The target is an SMI1/KNR4 family protein from Actinomycetes, possibly a single domain of it.

Target sequence: MVPAGLPAALAVVGGERDGLLTATGVHLYASRDIPERNATYEGARYAPGFVLVGDDSGGLGFLVRADDPASPVFSSDLGDLDPAGFLPVAADLSSWAAALDSARAK

Starting nanobody, numbered sequentially along the chain: QVKLQESGGGLVQPGGSLRLSCASSVPTSDLINAGWYRQAPGKQRELVAGILPGDVILYADSVKGRFTISRDDAKNTVFLQMNSLTTEDTAVYYCNALLMVGGRLHPYWGQGTQVTVSS

Modelled complex:
């Protein structure tokens, strides 16, 4: 099954945006990069209904549900994308960005 | 090394209550998130409850109103209060947490504690 497509994924991530790369290597993808990153990891095949929106540069990816504008952010091992193993990590992308900034400050 | 240790599982009758504890070897105030998952025989592991950044709490629909997740940073412990238990709640319960270590995000899991609800 193929995800709902780019417009639905953009709605989940709050529209067009630039990327964020923290000093610790956490990467929240720019909107323009999302299709290519999802093609690279075969998200439509292994995580239908989800969109990869970032990673930690260490094997963890961050995903949202394509069909839910209020989706939490999930994490998963990029080498084993499977919705059964997804762990919710934040209520939304902005909360996730703030949490990463806070963890880095420590 | 980071360790999570669950306790409080056991055998309980339907309608009963249990309180699970997850003791953390690091300050719980340093955890980015924490949560409880469960896995029944022959089923996939599923989220039960989570405490996310900004003190946002999530529950699986099947446990809303019956289970309460909480955290006590003075004791470095995360709790799951389980009330009105049914046989469908029988499972191994796992504590999970996410922590930034060495600039990288690391998920950690406990070993699990068995909860059995039976007459």
């Amino acid at each position: 099954m193929v995800p709902a497509g780019l417009p639905a994924a953009l709605a989940v991530v709050g529209g067009e945006r630039d990327g964020l790369l923290t000093a610790t290597g956490v990467h929240l993808y720019a909107s323009r990069d999302i299709p290519e990153r999802n093609a690279t990891y075969e998200g439509a095949r292994y995580a239908p209904g989800f969109v990869l929106v970032g990673d930690d540069s260490g094997g963890l990816g961050f995903l949202v549900r394509a069909d839910d504008p209020a989706s939490p952010v999930f994490s998963s091992d990029l080498g084993d994308l499977d919705p059964a193993g997804f762990l919710p990590v934040a209520a939304d992308l902005s909360s996730w960005a703030a949490a990463l900034d806070s963890a880095r400050a420590k | 090394q980071v360790k999570l240790q669950e306790s409080g599982g056991g055998l309980v009758q339907p309608g009963g209550s249990l309180r699970l504890s997850c003791a953390s070897s690091v300050p719980t105030s340093d955890l980015i998130n924490a949560g409880w998952y469960r896995q029944a025989p022959g089923k996939q592991r599923e989220l039960v409850a989570g405490i996310l950044p900004g003190d946002v709490i999530l529950y699986a629909d099947s446990v809303k109103g019956r289970f309460t997740i909480s955290r006590d940073d003075a004791k470095n412990t995360v709790f799951l209060q389980m009330n009105s238990l049914t046989t469908e709640d029988t499972a191994v319960y796992y504590c999970n947490a996410l922590l930034m270590v060495g600039g990288r995000l690391h998920p950690y899991w406990g070993q699990g504690t068995q909860v059995t609800v039976s007459s």

None of these binders has been made or tested, and all structures and binding effects are computed.

## Trial 1

The binder mutations are P53L in CDR2 and L105F in CDR3. P53 rests against target A90 and A99, and L105 against target L60, F62, W96 and L100. With both in place, predicted binding is far weaker than for the running best, here the starting design. No reliable pose emerges. Either larger side chain may crowd its site, but their effects cannot be separated.

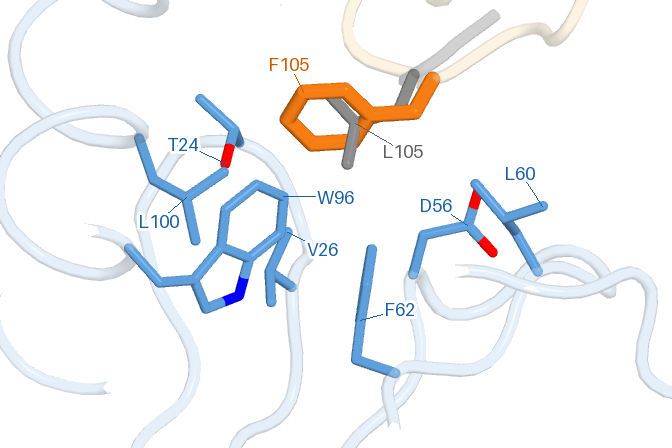
L105F near target L60, F62, W96 and L100, with the old side chain gray, the new one orange and target residues blue. In every panel, a dashed line is a polar contact in that particular model; the discussion ignores those that don't recur across predictions.

## Trial 2

R104N and L105K alter CDR3, where binder R104 hydrogen-bonds to the target S57 backbone and L105 meets the hydrophobic patch. The predicted change in binding is a large decrease. The variant cannot be placed confidently. Putting a charge among nonpolar residues may be costly, as may shortening the arginine.

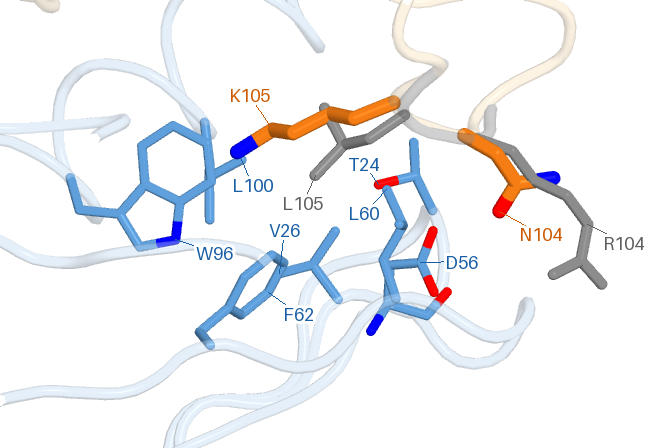
R104N and L105K laid onto the earlier pose, near target D56, L60, F62 and W96.

## Trial 3

L98F and M100L are examined in CDR3, where L98 touches target V89 and W96, and M100 touches target A103. Predicted binding is enhanced, and both are carried forward. F98 meets target S75, L87 and V89, while binder L100 keeps the A103 contact. The aromatic ring may cover the target's strands more fully, though neither mutation is isolated.

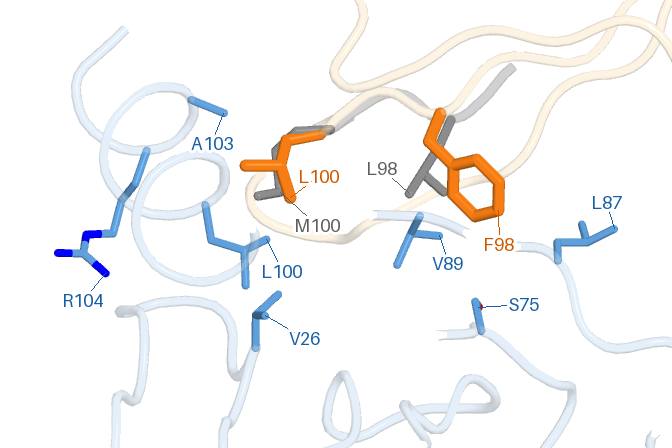
L98F and M100L with target S75, L87, V89 and A103.

## Trial 4

L31F in CDR1 and P107H in CDR3 replace residues without steady target contacts. With these in place, predicted binding is stronger than for the running best, and both are kept. F31 makes no lasting contact, but H107 hydrogen-bonds to target S75 and lies against L87, plausibly because its ring offers both polar atoms and a flat face. Binder F98 shifts from target S75 and L87 toward L60 and W96.

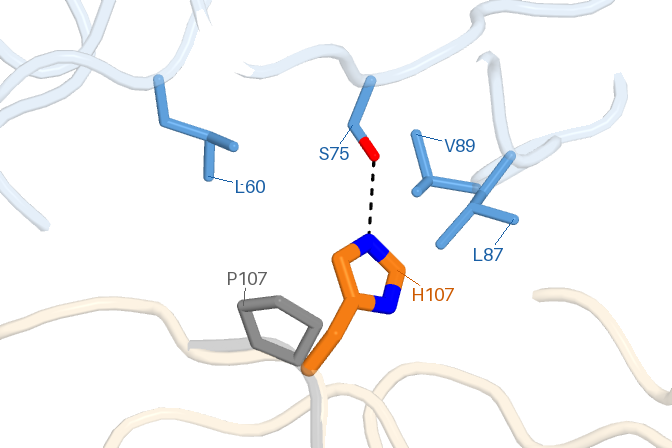
P107H with target L60, S75, L87 and V89.

## Trial 5

N33T changes a CDR1 residue that touches target V89 and hydrogen-bonds to its backbone. The predicted change in binding is an increase, and T33 is retained. Both interactions persist, so the contacts do not explain the gain. The branched, less flexible threonine may fit better against the strand.

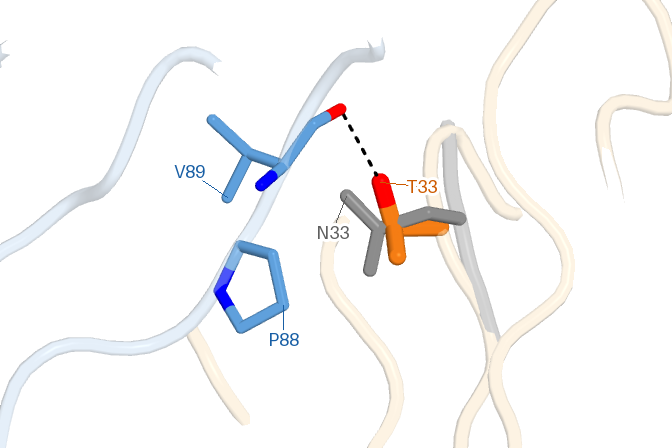
N33T beside target P88 and V89.

## Trial 6

V101A and H106K are examined at CDR3 positions lacking stable target contacts. Predicted binding is essentially unaffected, and neither is adopted. The new side chains also stay clear of the target, which probably explains the tolerance.

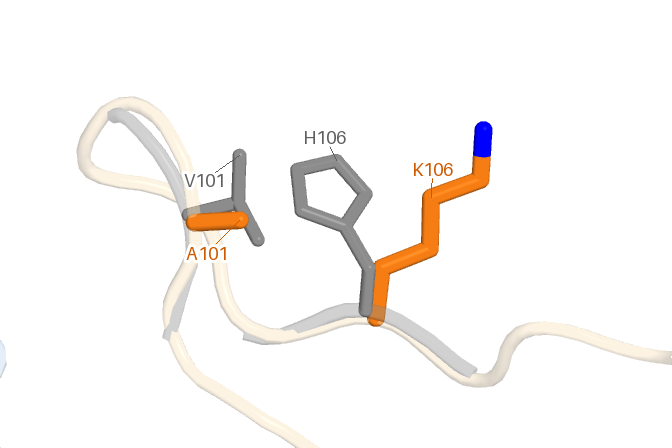
V101A and H106K, with no target residue close enough to draw.

## Trial 7

D30S replaces the CDR1 aspartate that forms a salt bridge with target K106. With S30 in place, predicted binding is about the same as for the running best, which stays unchanged. The bridge disappears, as does the contact of binder L52 with target V89. An ion pair with a loop residue may contribute little when water competes for both charges.

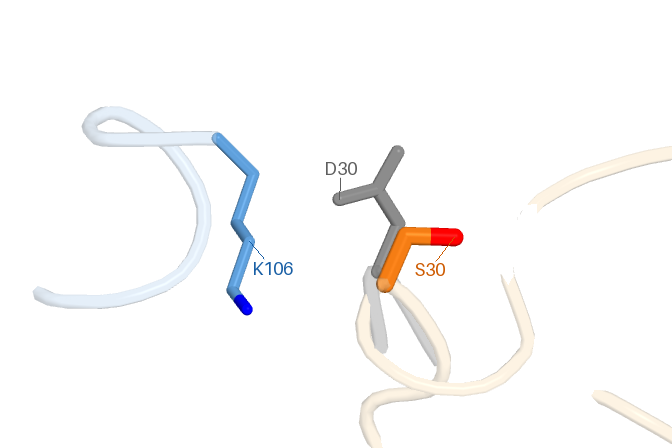
D30S with target K106.

## Trial 8

I32L in CDR1 is paired with V101A. I32 touches target A103, whereas V101 has no steady partner. No appreciable change in binding is predicted, and the pair is set aside. L32 moves to target A99 and A101 of the binder makes no contact, so one small helix contact seems to substitute for another.

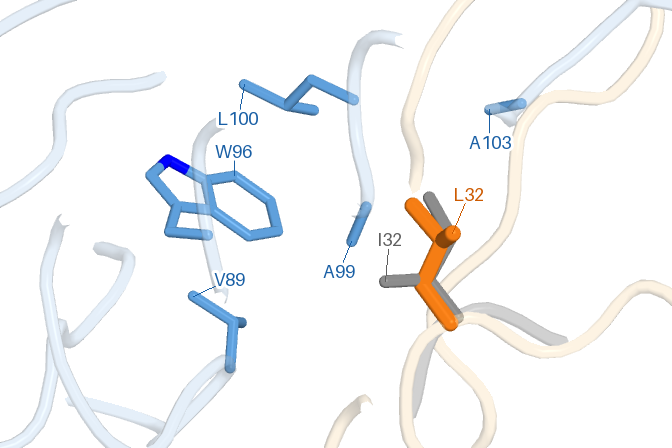
I32L with target W96, A99 and A103.

## Trial 9

N96F and F98I are examined in CDR3, where N96 grazes target L87 and F98 lies against target L60, F62 and V89. Predicted binding is greatly diminished, and both are discarded. F96 meets target L87 and P88, while I98 touches L87 and V89 but misses L60 and F62. Binder T33 and Y37 gain hydrogen bonds to the target backbone, although T33 loses its packing on V89. Losing the ring at 98 or adding bulk at 96 may outweigh the new contacts.

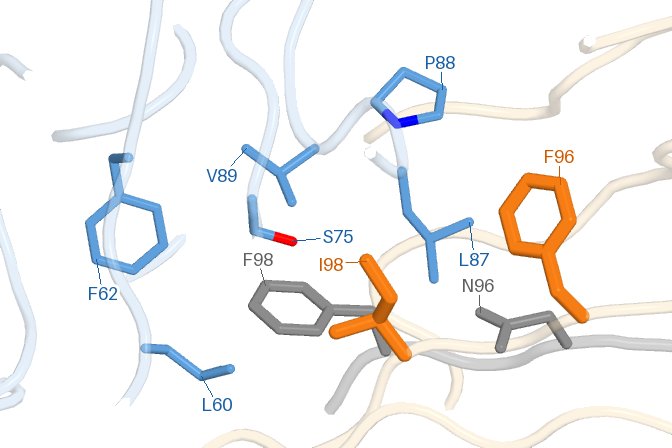
N96F and F98I with target L60, F62, L87, P88 and V89.

## Trial 10

I57L changes a CDR2 residue with no persistent target contact. With L57 in place, predicted binding matches the running best, and I57 stays. Leucine also finds no partner. Neighbouring V56 loses its contact with target A91, which suggests that this contact is minor.

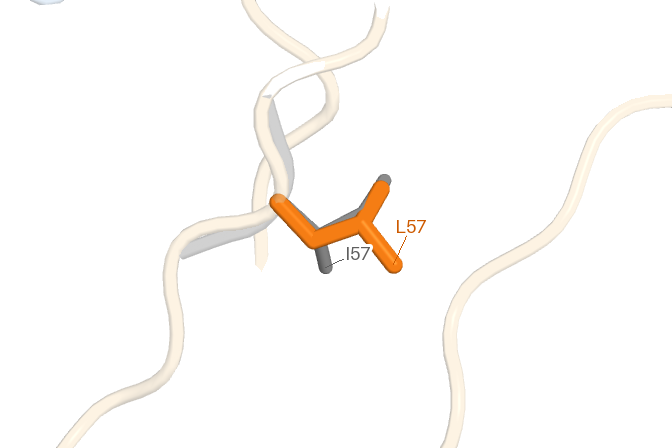
I57L, with no target residue within drawing range.

## Trial 11

I32L and I57L are combined, and of the original residues only I32 touches the target, at A103. The predicted change in binding is negligible, and neither is kept. Neither leucine holds a steady contact, and binder L105 trades target L100 for W96. The contact at position 32 appears dispensable.

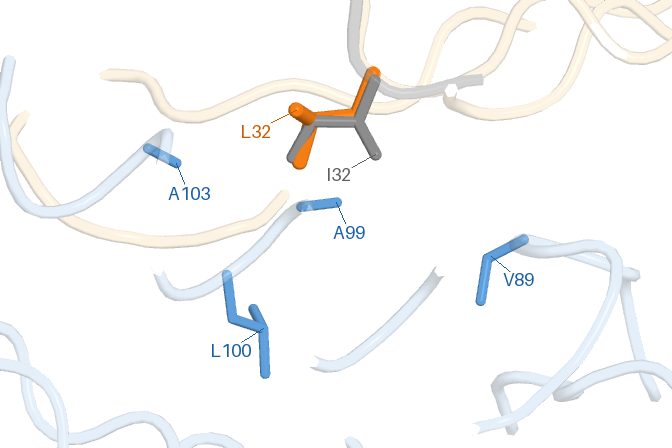
I32L near target A99, L100 and A103.

## Trial 12

I32L is examined with H106K, again replacing one residue that touches target A103 and one without a partner. Predicted binding is essentially unaffected, and the running best stands. L32 only brushes target W96, and binder K106 remains free. Binder L105 exchanges target L100 for V26 and W96, suggesting that it can settle in several comparable ways.

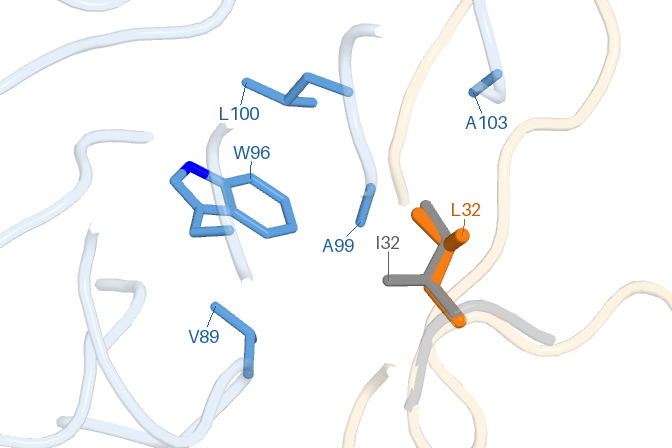
I32L near target V89, W96, A99 and A103.

## Trial 13

H106K alone replaces the CDR3 histidine that lacks a target partner. With lysine in place, predicted binding is about the same as for the running best, so H106 remains. The added charge finds nothing to pair with, consistent with the earlier combinations.

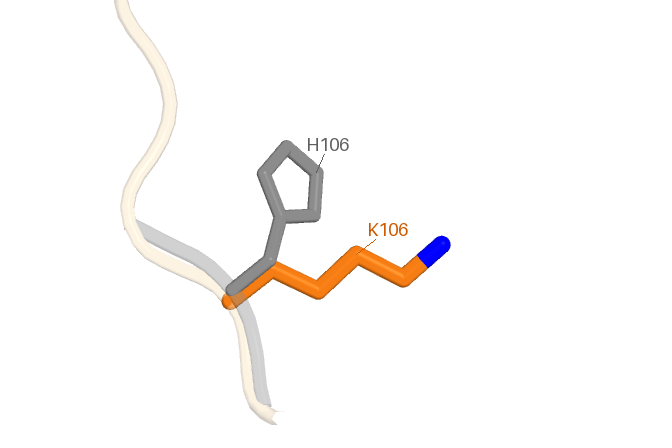
H106K, with no target residue near enough to show.

## Trial 14

V101A alone shortens a CDR3 side chain with no regular target contact. The predicted change in binding is negligible, and V101 remains. Alanine makes no contact either, so the removed methyl groups probably add little to the interface.

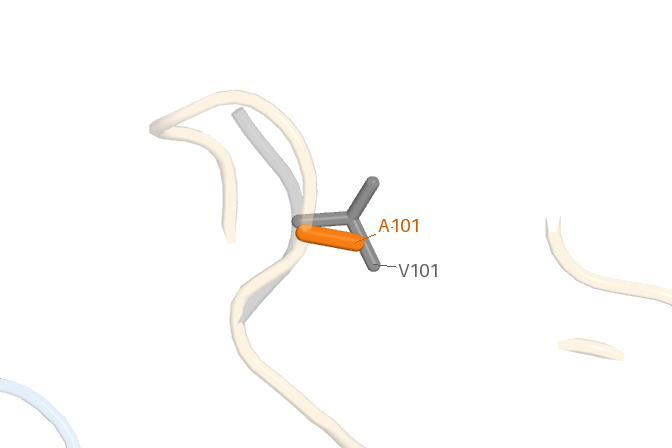
V101A, with no target residue close enough to draw.

## Trial 15

L52K is examined in CDR2, where leucine lies across target V89, A90 and A91. Predicted binding is sharply diminished, and L52 is retained. No dependable pose is found. This nonpolar stretch probably cannot compensate a lysine for the water it must shed.

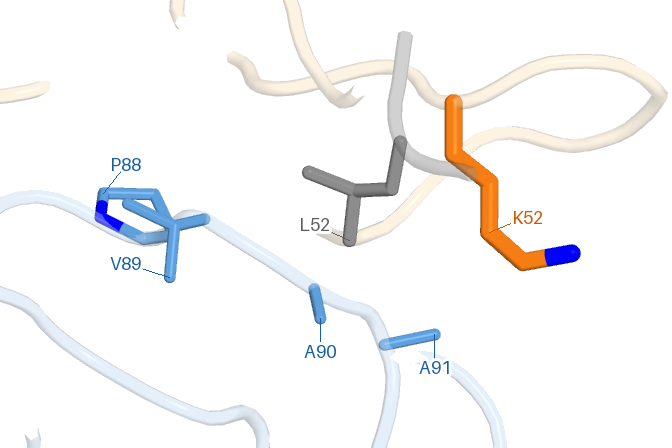
L52K with target P88, V89, A90 and A91.

## Trial 16

H107P restores the starting proline in place of the histidine that hydrogen-bonds to target S75 and touches L87. With P107 in place, predicted binding is weaker than for the running best, so H107 stays. Proline only skims target L60, and binder F98 slips from L60 back to S75 and L87. Since F31 is still present, this isolates a benefit of histidine, probably from its own contacts and its positioning of F98.

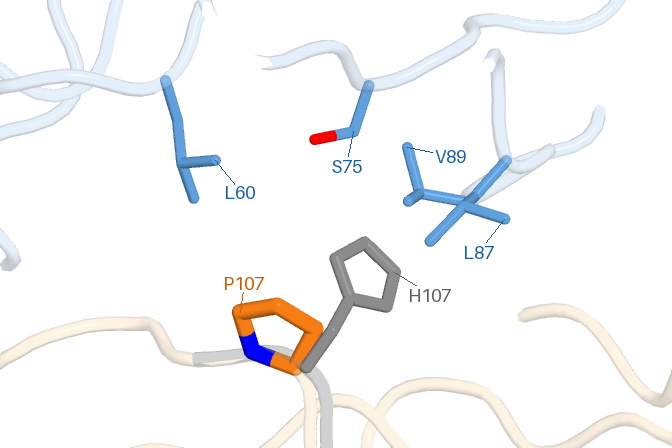
H107P with target L60, S75, L87 and V89.

## Trial 17

G103D adds an acidic side chain to CDR3, where glycine makes only marginal contact with target T24. No appreciable change in binding is predicted, and G103 stays. D103 forms a salt bridge with target R104, but desolvation or lost backbone freedom may cancel the benefit.

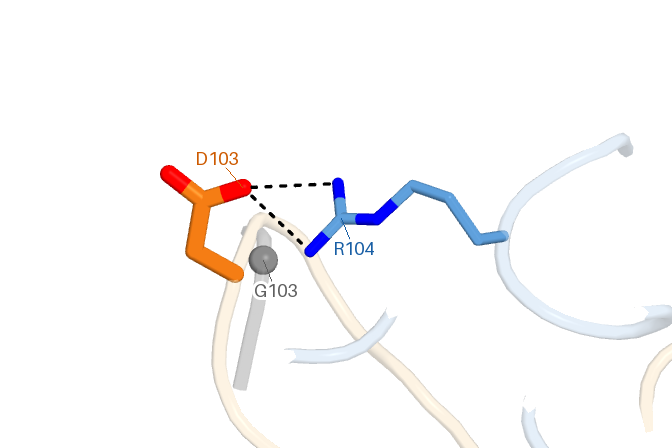
G103D with target R104.

## Trial 18

L105P is examined in CDR3, where the leucine now touches target L100. Predicted binding is essentially unaffected, and the mutation is not adopted. P105 instead meets target V26, D56 and L60. A compact nonpolar residue therefore seems sufficient here.

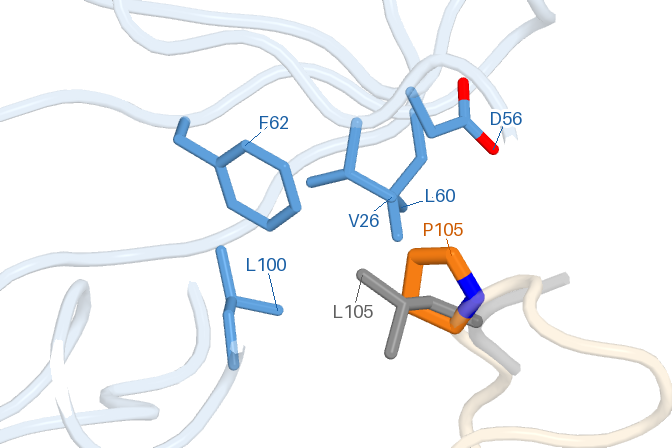
L105P with target V26, D56, L60 and L100.

## Final design and target preferences

The best design overall comes from trial 5 and carries L31F, N33T, L98F, M100L and P107H. It is predicted to bind far better than the starting nanobody, with moderate confidence in the modelled interface.

Final sequence: QVKLQESGGGLVQPGGSLRLSCASSVPTSDFITAGWYRQAPGKQRELVAGILPGDVILYADSVKGRFTISRDDAKNTVFLQMNSLTTEDTAVYYCNAFLLVGGRLHHYWGQGTQVTVSS

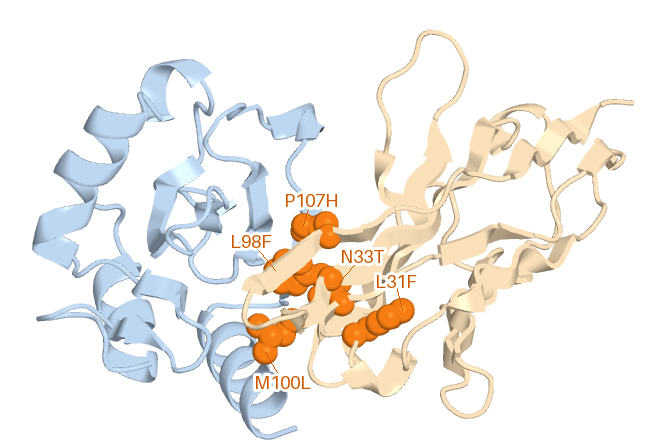
The final complex, with the target pale blue, the binder pale orange and side chains that differ from the start as orange spheres.

The predictions favor mostly nonpolar coverage of target L87 to A91 and the neighbouring L60 and F62, supported by hydrogen bonds. On the binder, the clearest preferences are hydrophobic leucine at 52, threonine at 33 against the target V89 backbone, and histidine at 107 reaching target S75 and L87. Phenylalanine at 98 also appears favorable, although it is only ever changed alongside another residue. Framework Y37 and W109 add aromatic contacts with target L87 but are never varied.

Binder position 105 accepts leucine or proline, and the substitutions tried at 32, 57, 101 and 106 matter little. Salt bridges from binder positions 30 and 103 bring no clear predicted benefit. The predictions argue against lysine at 52, proline at 107, and the pairs P53L with L105F, R104N with L105K, and N96F with F98I, whose individual effects remain unresolved.